A phenylalanine on one of the target's helices stood out at this site, with side chains from all four helices of the starting minibinder gathered around it. The target was a phosphopantetheine-binding protein from Nocardiopsis, possibly a single domain of it.

Target sequence: MFDKDDVRTRIVEFLGEIYPDRDDISITLRMTDLDSFGIVQLLLALEEHYDVAVLEEMSRFQGEGLEQFADFFSGIGVDTAPAATE

Starting binder sequence: PSFFELLFILLRIAKLFPREFRELLKKMGGDHEKAERVHEEAVKEIGGDSEEDQRAILRVLEEAFQ

A model of the two together, with the target as the first chain:
Amino acid sequence: MFDKDDVRTRIVEFLGEIYPDRDDISITLRMTDLDSFGIVQLLLALEEHYDVAVLEEMSRFQGEGLEQFADFFSGIGVDTAPAATE
Amino acid sequence: PSFFELLFILLRIAKLFPREFRELLKKMGGDHEKAERVHEEAVKEIGGDSEEDQRAILRVLEEAFQ
């Protein structure tokens, strides 16, 4: 799993690079406040940075908010860590 | 098509055709509104469930941003 604050910070940083002309980028946005091209770029950046298979995991995400997504994404690494929790 | 349907199709295009997708991003130059409109229209006409559909959608996007 990943640190939630780090994931939130990375998401905002990546979105700022993807949308350099927007000044309203924050973790409180919804994905639908943006566009699918920007979200794909975000997901690919996260996949590369955290080394996870985002496509396989995105089908399980049930929300629209970036904050909800950050919480969801931070949990993806649990399956790649040694199974200590059962 | 829903936002997430558009997103999943586009994500598959980006992973199947990474070089072409990267070039598309350069050519669209931050014109996210046009790109989303063209993508949505292409998905409505073509679908997007198969690799062939996904390649065809990419071609439509590339043509829009030549």

That phenylalanine was the target's F37. Beside it lay the target's polar D35 and S36, and a largely nonpolar stretch including V40, L43, L55 and M58, along which the binder's first helix ran. All structures and outcomes here were computed, not measured in an assay. Each design was compared with the parent sequence, the best one up to that point, and every substitution was in the binder.

The first design was H32I, in helix 3, where the histidine had rested against the target's Y19 and D35 and hydrogen-bonded to D35. Set against the parent sequence, the variant was predicted to bind about the same, and the parent was kept. Isoleucine still touched both target residues but could not form the hydrogen bond. Nonpolar contact may have been enough here, or new contacts from the binder's L24 and L25 to the target's F37 may have compensated.

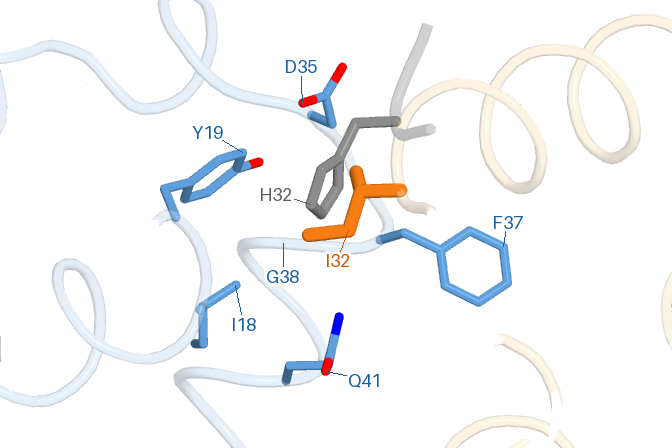
H32I near the target's Y19, D35 and F37, with the old side chain in gray, the new one in orange and target residues in blue. Each close-up shows one of several predicted models, with close polar atoms joined by dashes; some don't hold up in repeat predictions, and the text doesn't count them.

Next came F4L+F8L+E36L. In helix 1, F4 had touched the target's M31 and E64, and F8 its M58 and S59. In helix 3, E36 had hydrogen-bonded to the target's S36, including its backbone, despite lying near the like-charged D35. With these substitutions in the sequence, predicted affinity was lower, and they were dropped. L4 made no steady contact, while L8 and L36 only grazed the target. Lost aromatic surface and lost hydrogen bonds were both plausible causes, but could not be separated.

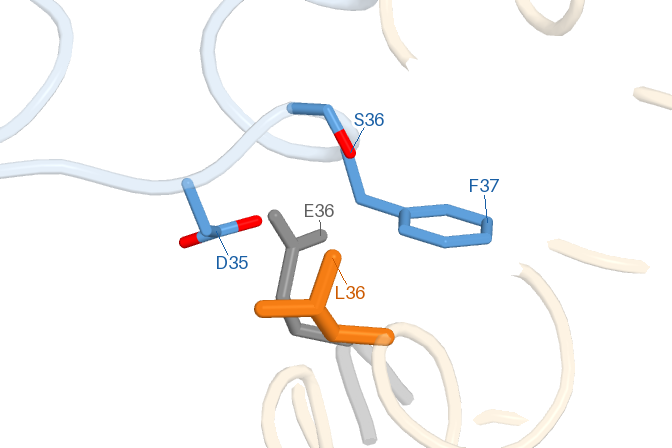
E36L beside the target's D35, S36 and F37.

K15R changed a helix 1 lysine that had formed a salt bridge with the target's E47. The computed binding call was a gain, and this design became the parent sequence. Arginine paired with the target's E56 instead. Its longer reach may have suited this edge of the site, although trading one salt bridge for another did not by itself explain the improvement.

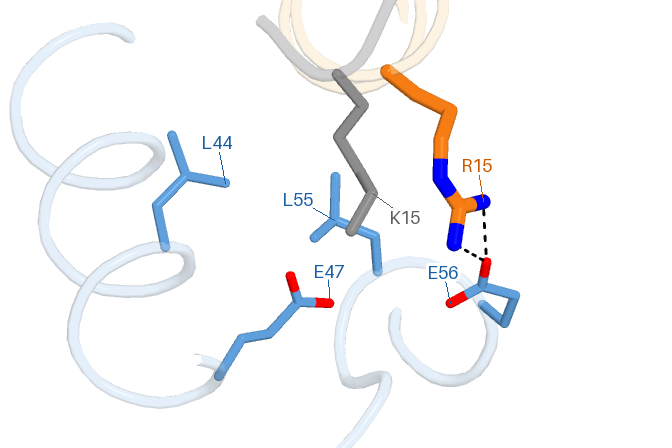
K15R with the target's L44, E47, L55 and E56.

R15V replaced that arginine, the partner of the target's E56, with a short nonpolar residue. With valine in place, the modelled binder appeared to match the parent sequence, which kept its arginine. V15 leaned on the target's L55. A positive charge was therefore apparently dispensable here, perhaps because nonpolar contact made up for the salt bridge.

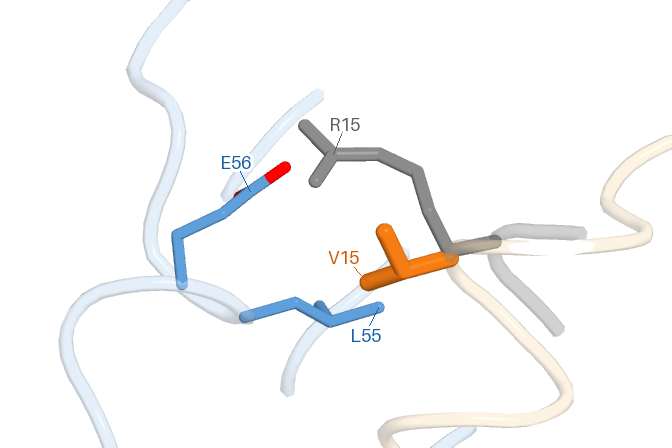
R15V next to the target's L55 and E56.

L6T+L7V+L10W altered three leucines of helix 1. L6 had brushed the target's S36, L7 had lain against its S36 and I39, and L10 against its S36, F37 and V40. The variant was predicted to bind more weakly than the parent sequence and was set aside. T6 touched the target's S36, V7 kept the leucine's partners, and W10 did likewise while adding a hydrogen bond to S36. However, the binder's L11, F21 and H39 lost contact with the target's M58, V40 and F37, respectively. The bulky tryptophan may have displaced its neighbours, though it was not tested alone.

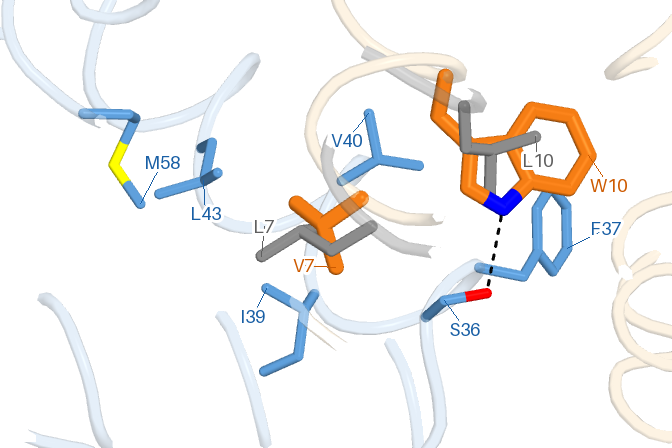
L10W and L7V among the target's S36, F37, I39 and V40.

E36R reversed the charge of the glutamate that hydrogen-bonded to the target's S36 and sat close to its acidic D35. Once arginine was in the sequence, expected affinity fell, so the glutamate stayed. R36 formed no salt bridge with the target's D35 and merely skimmed its F37. A carboxylate can accept hydrogen bonds from a serine hydroxyl and a backbone amide, which neither arginine nor the earlier leucine could do. Those bonds probably outweighed the nearby repulsion.

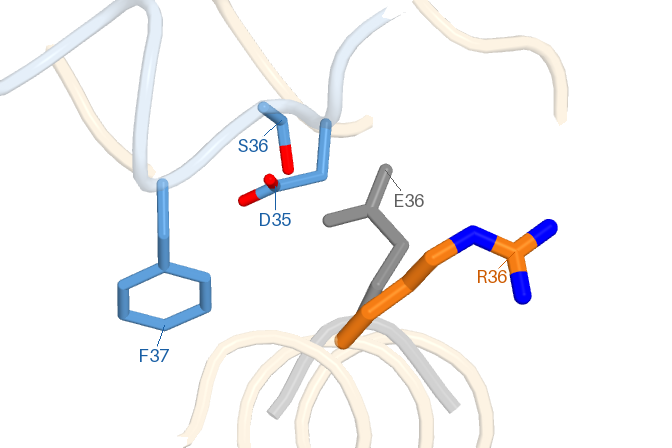
E36R beside the target's D35, S36 and F37.

In L6V+F8Y+A35E, the original L6 had lightly touched the target's S36, F8 had covered its M58 and S59, and A35, in helix 3, had sat against its F37. The predicted effect on binding was a large loss, and the parent sequence stood. V6 remained marginal, and Y8 had no steady contact. E35 still touched the target's F37 but brought another negative charge near its D35, while the binder's E36 lost its packing against the target's S36. Repulsion and a poorly accommodated tyrosine hydroxyl could each have contributed.

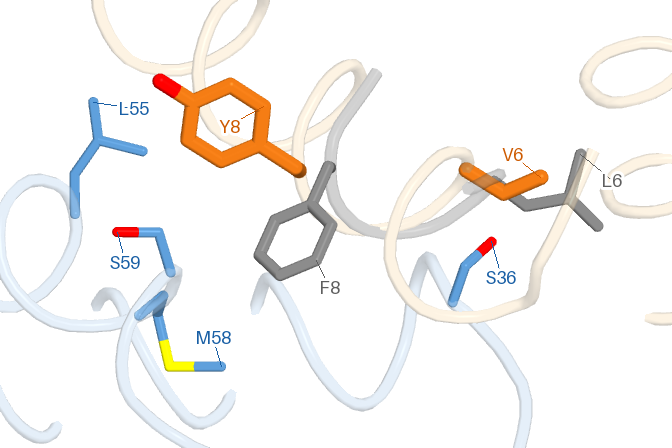
F8Y and L6V with the target's S36, L55, M58 and S59.

E63R reversed a charge in helix 4, at a position with no steady target contact. The resulting binder appeared, by prediction, to equal the parent sequence and was not adopted. Arginine did not reach the target either, which probably explained why the charge mattered so little.

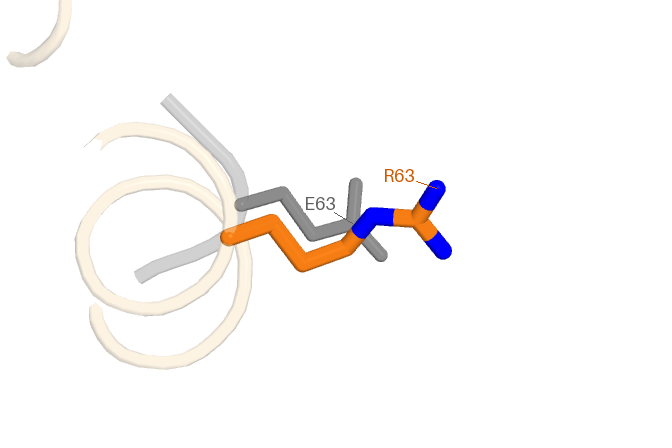
E63R, with no target residue close enough to be drawn.

P1S+R15V+V38I combined changes at the N-terminus, in helix 1 and in helix 3. P1 and V38 had made no steady target contact, while R15 had paired with the target's E56. Against the parent sequence, this variant was predicted to bind more tightly, and all three substitutions were carried forward. V15 again met the target's L55, and S1 and I38 stayed off the interface. Since R15V alone had been about neutral, the gain presumably involved one or both of the others, perhaps through the binder's own fold. The contacts did not explain it.

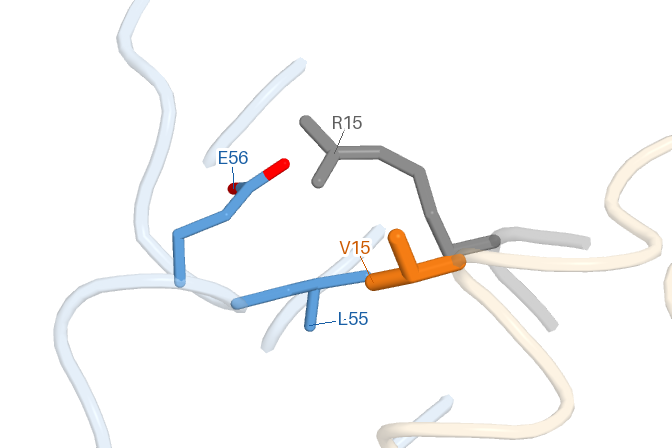
R15V by the target's L55 and E56.

D31N removed a negative charge from a binder loop residue that had no lasting contact with the target. With asparagine there, computed affinity was essentially unchanged, and the parent sequence was retained. N31 also stayed clear of the target. Contacts along helix 1 shifted a little, apparently without net effect.

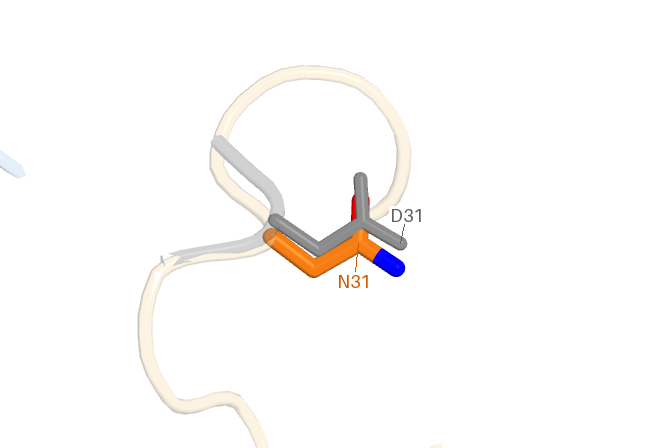
D31N, with no target residue near enough to be shown.

M28K put a charged residue in helix 2, where methionine had lain against the target's F37. The modelled binding call was a large loss, and the substitution was discarded. The variant could not be placed on the target with confidence, so its contacts could not be read. One likely explanation was the cost of burying a charged amine in the nonpolar pocket around that ring.

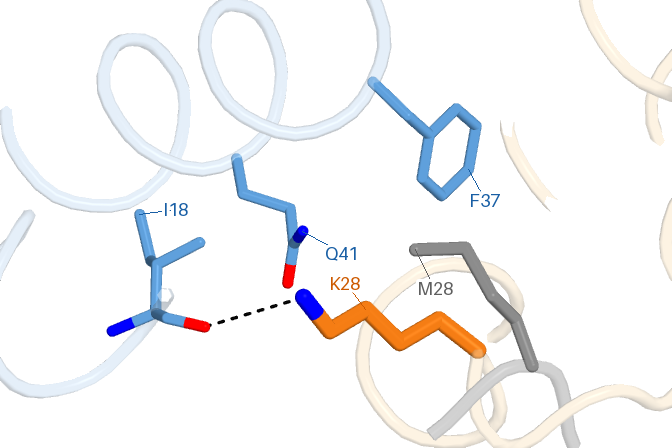
M28K near the target's I18, F37 and Q41.

F21L shrank a helix 2 residue that had been in contact with the target's V40 and L44. With leucine in place, the binder was predicted to underperform the parent sequence, so phenylalanine remained. L21 only just reached the target's V40, and the binder's L11 lost the target's V40 and L55. Leucine was probably too small to fill the space that the ring had occupied.

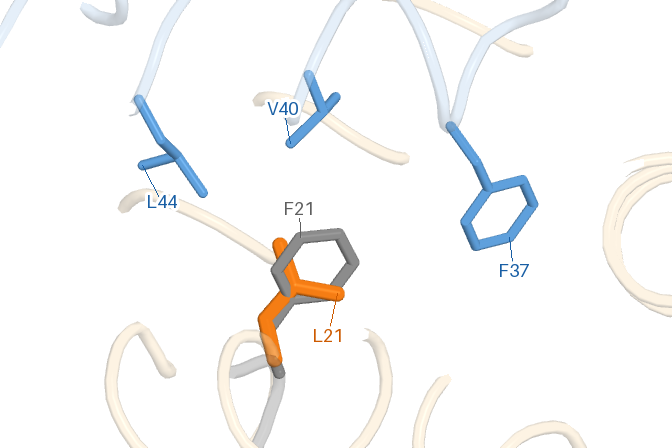
F21L facing the target's F37, V40 and L44.

F8M+H39G+A56K spanned helices 1, 3 and 4. F8 had rested on the target's M58 and S59, H39 had flanked its F37, and A56 had made no steady contact. This variant was expected to bind more weakly than the parent sequence and went no further. M8 made only glancing contact, G39 and K56 made no steady contact, and the binder's H32 lost a hydrogen bond to the backbone of the target's I18. Glycine removed a wall beside the target's F37 and may have loosened helix 3, but no single substitution could be blamed.

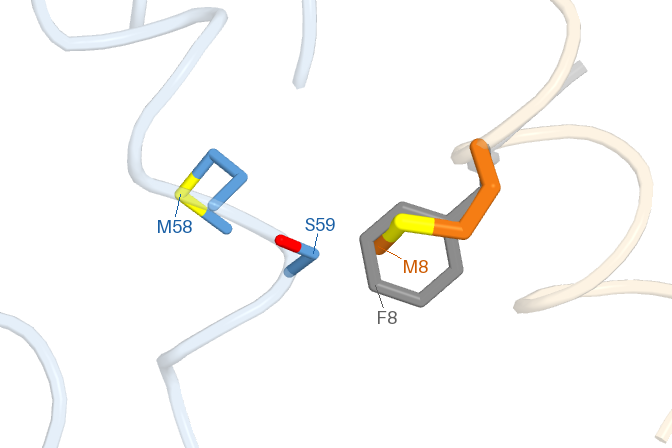
F8M over the target's M58 and S59.

L25F enlarged a helix 2 leucine that had touched the target's Q41. Once phenylalanine was in the sequence, predicted affinity was far lower, and the parent was kept. F25 reached the target's F37 as well as its Q41, but the binder's F21 lost the target's L44, and the binder's H32 lost its bond to the target's I18 backbone. The extra ring may have crowded an already filled pocket and shifted the surrounding side chains.

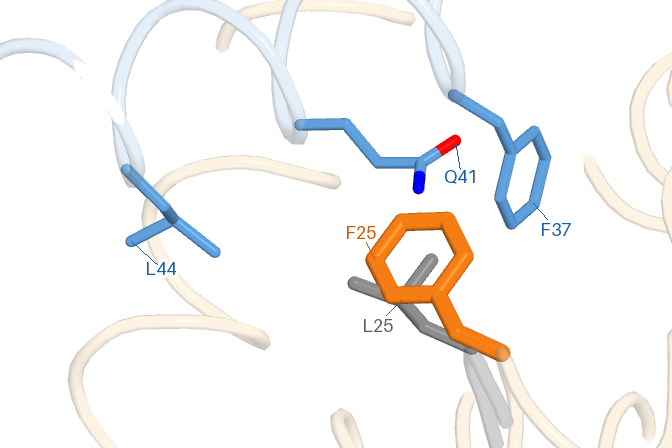
L25F among the target's F37, Q41 and L44.

L11I changed the shape, but not the size, of a helix 1 residue that had contacted the target's V40, L55 and M58. The binding call was a predicted gain, and the design became the parent sequence. I11 kept the target's L55 and M58 and exchanged V40 for L43, while the binder's F4 picked up the target's M31. Branching closer to the backbone may have seated helix 1 more snugly on this nonpolar patch.

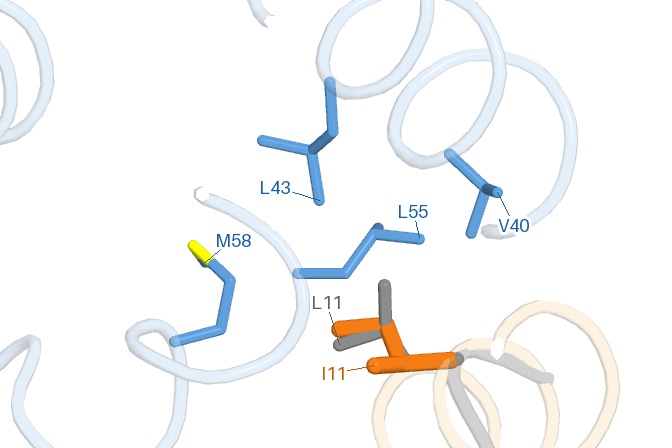
L11I with the target's V40, L43, L55 and M58.

In L7P+L10A+F21L, the original L7 had touched the target's S36 and I39, L10 its S36, F37 and V40, and F21 its F37, V40 and L44. With all three in place, the modelled binder fell short of the parent sequence, and none was kept. P7 retained the leucine's partners, but A10 lost the target's V40 and L21 held only its F37. The binder's F3 and F4 also shed contacts. F21L had already been unfavorable alone, and the smaller alanine and a helix-distorting proline may have added to that.

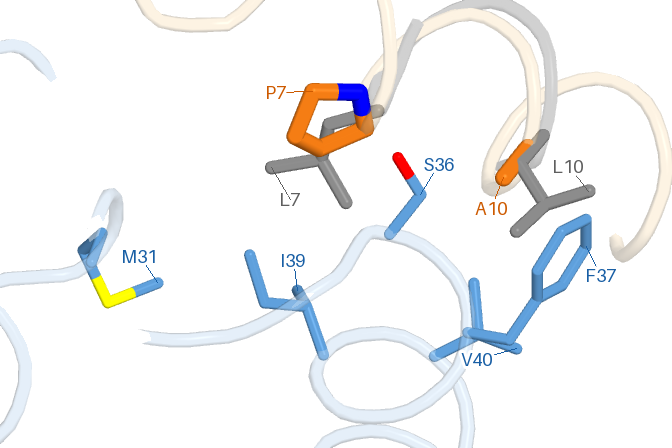
L10A and L7P near the target's S36, F37, I39 and V40.

The best design overall carried P1S+L11I+K15V+V38I relative to the start. It was predicted to bind far better than the starting sequence, with a confidently modelled interface.

Final binder sequence: SSFFELLFILIRIAVLFPREFRELLKKMGGDHEKAERIHEEAVKEIGGDSEEDQRAILRVLEEAFQ

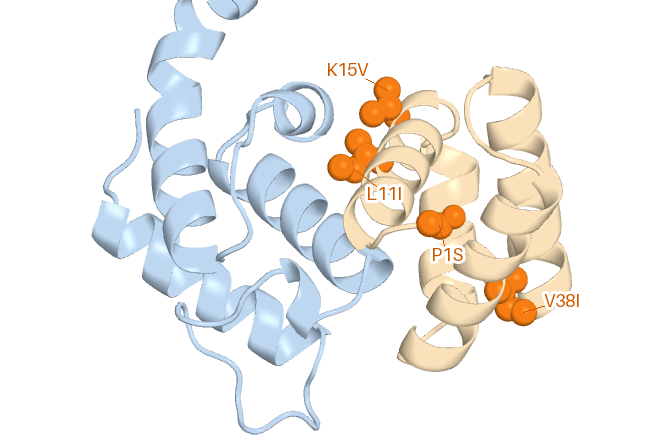
The whole final complex, with the target in pale blue, the binder in pale orange and side chains that differ from the start as orange spheres.

The predictions favored a closely fitted, largely nonpolar pocket around the target's F37, formed by the binder's L10, F21, M28, A35, H39 and L61, with leucine at binder position 25 beside the target's Q41. They also favored an aromatic ring at binder position 21 against the target's V40 and L44, isoleucine at position 11 against its L43, L55 and M58, and glutamate at position 36 to hydrogen-bond with its S36. The binder's F3, F4, L7 and F8 completed the interface. Every design that replaced F8 fared worse, though always alongside other substitutions. Binder position 15 accepted arginine or valine, and position 32 histidine or isoleucine.

The changes to avoid, according to the predictions, were lysine at binder position 28, added aromatic bulk at 25, a smaller side chain at 21, and giving up the hydrogen bonds at 36 for a seemingly better charge match. Combinations containing tryptophan at binder position 10, glutamate at 35, proline at 7 or glycine at 39 were also disfavored, although their individual effects remained unresolved.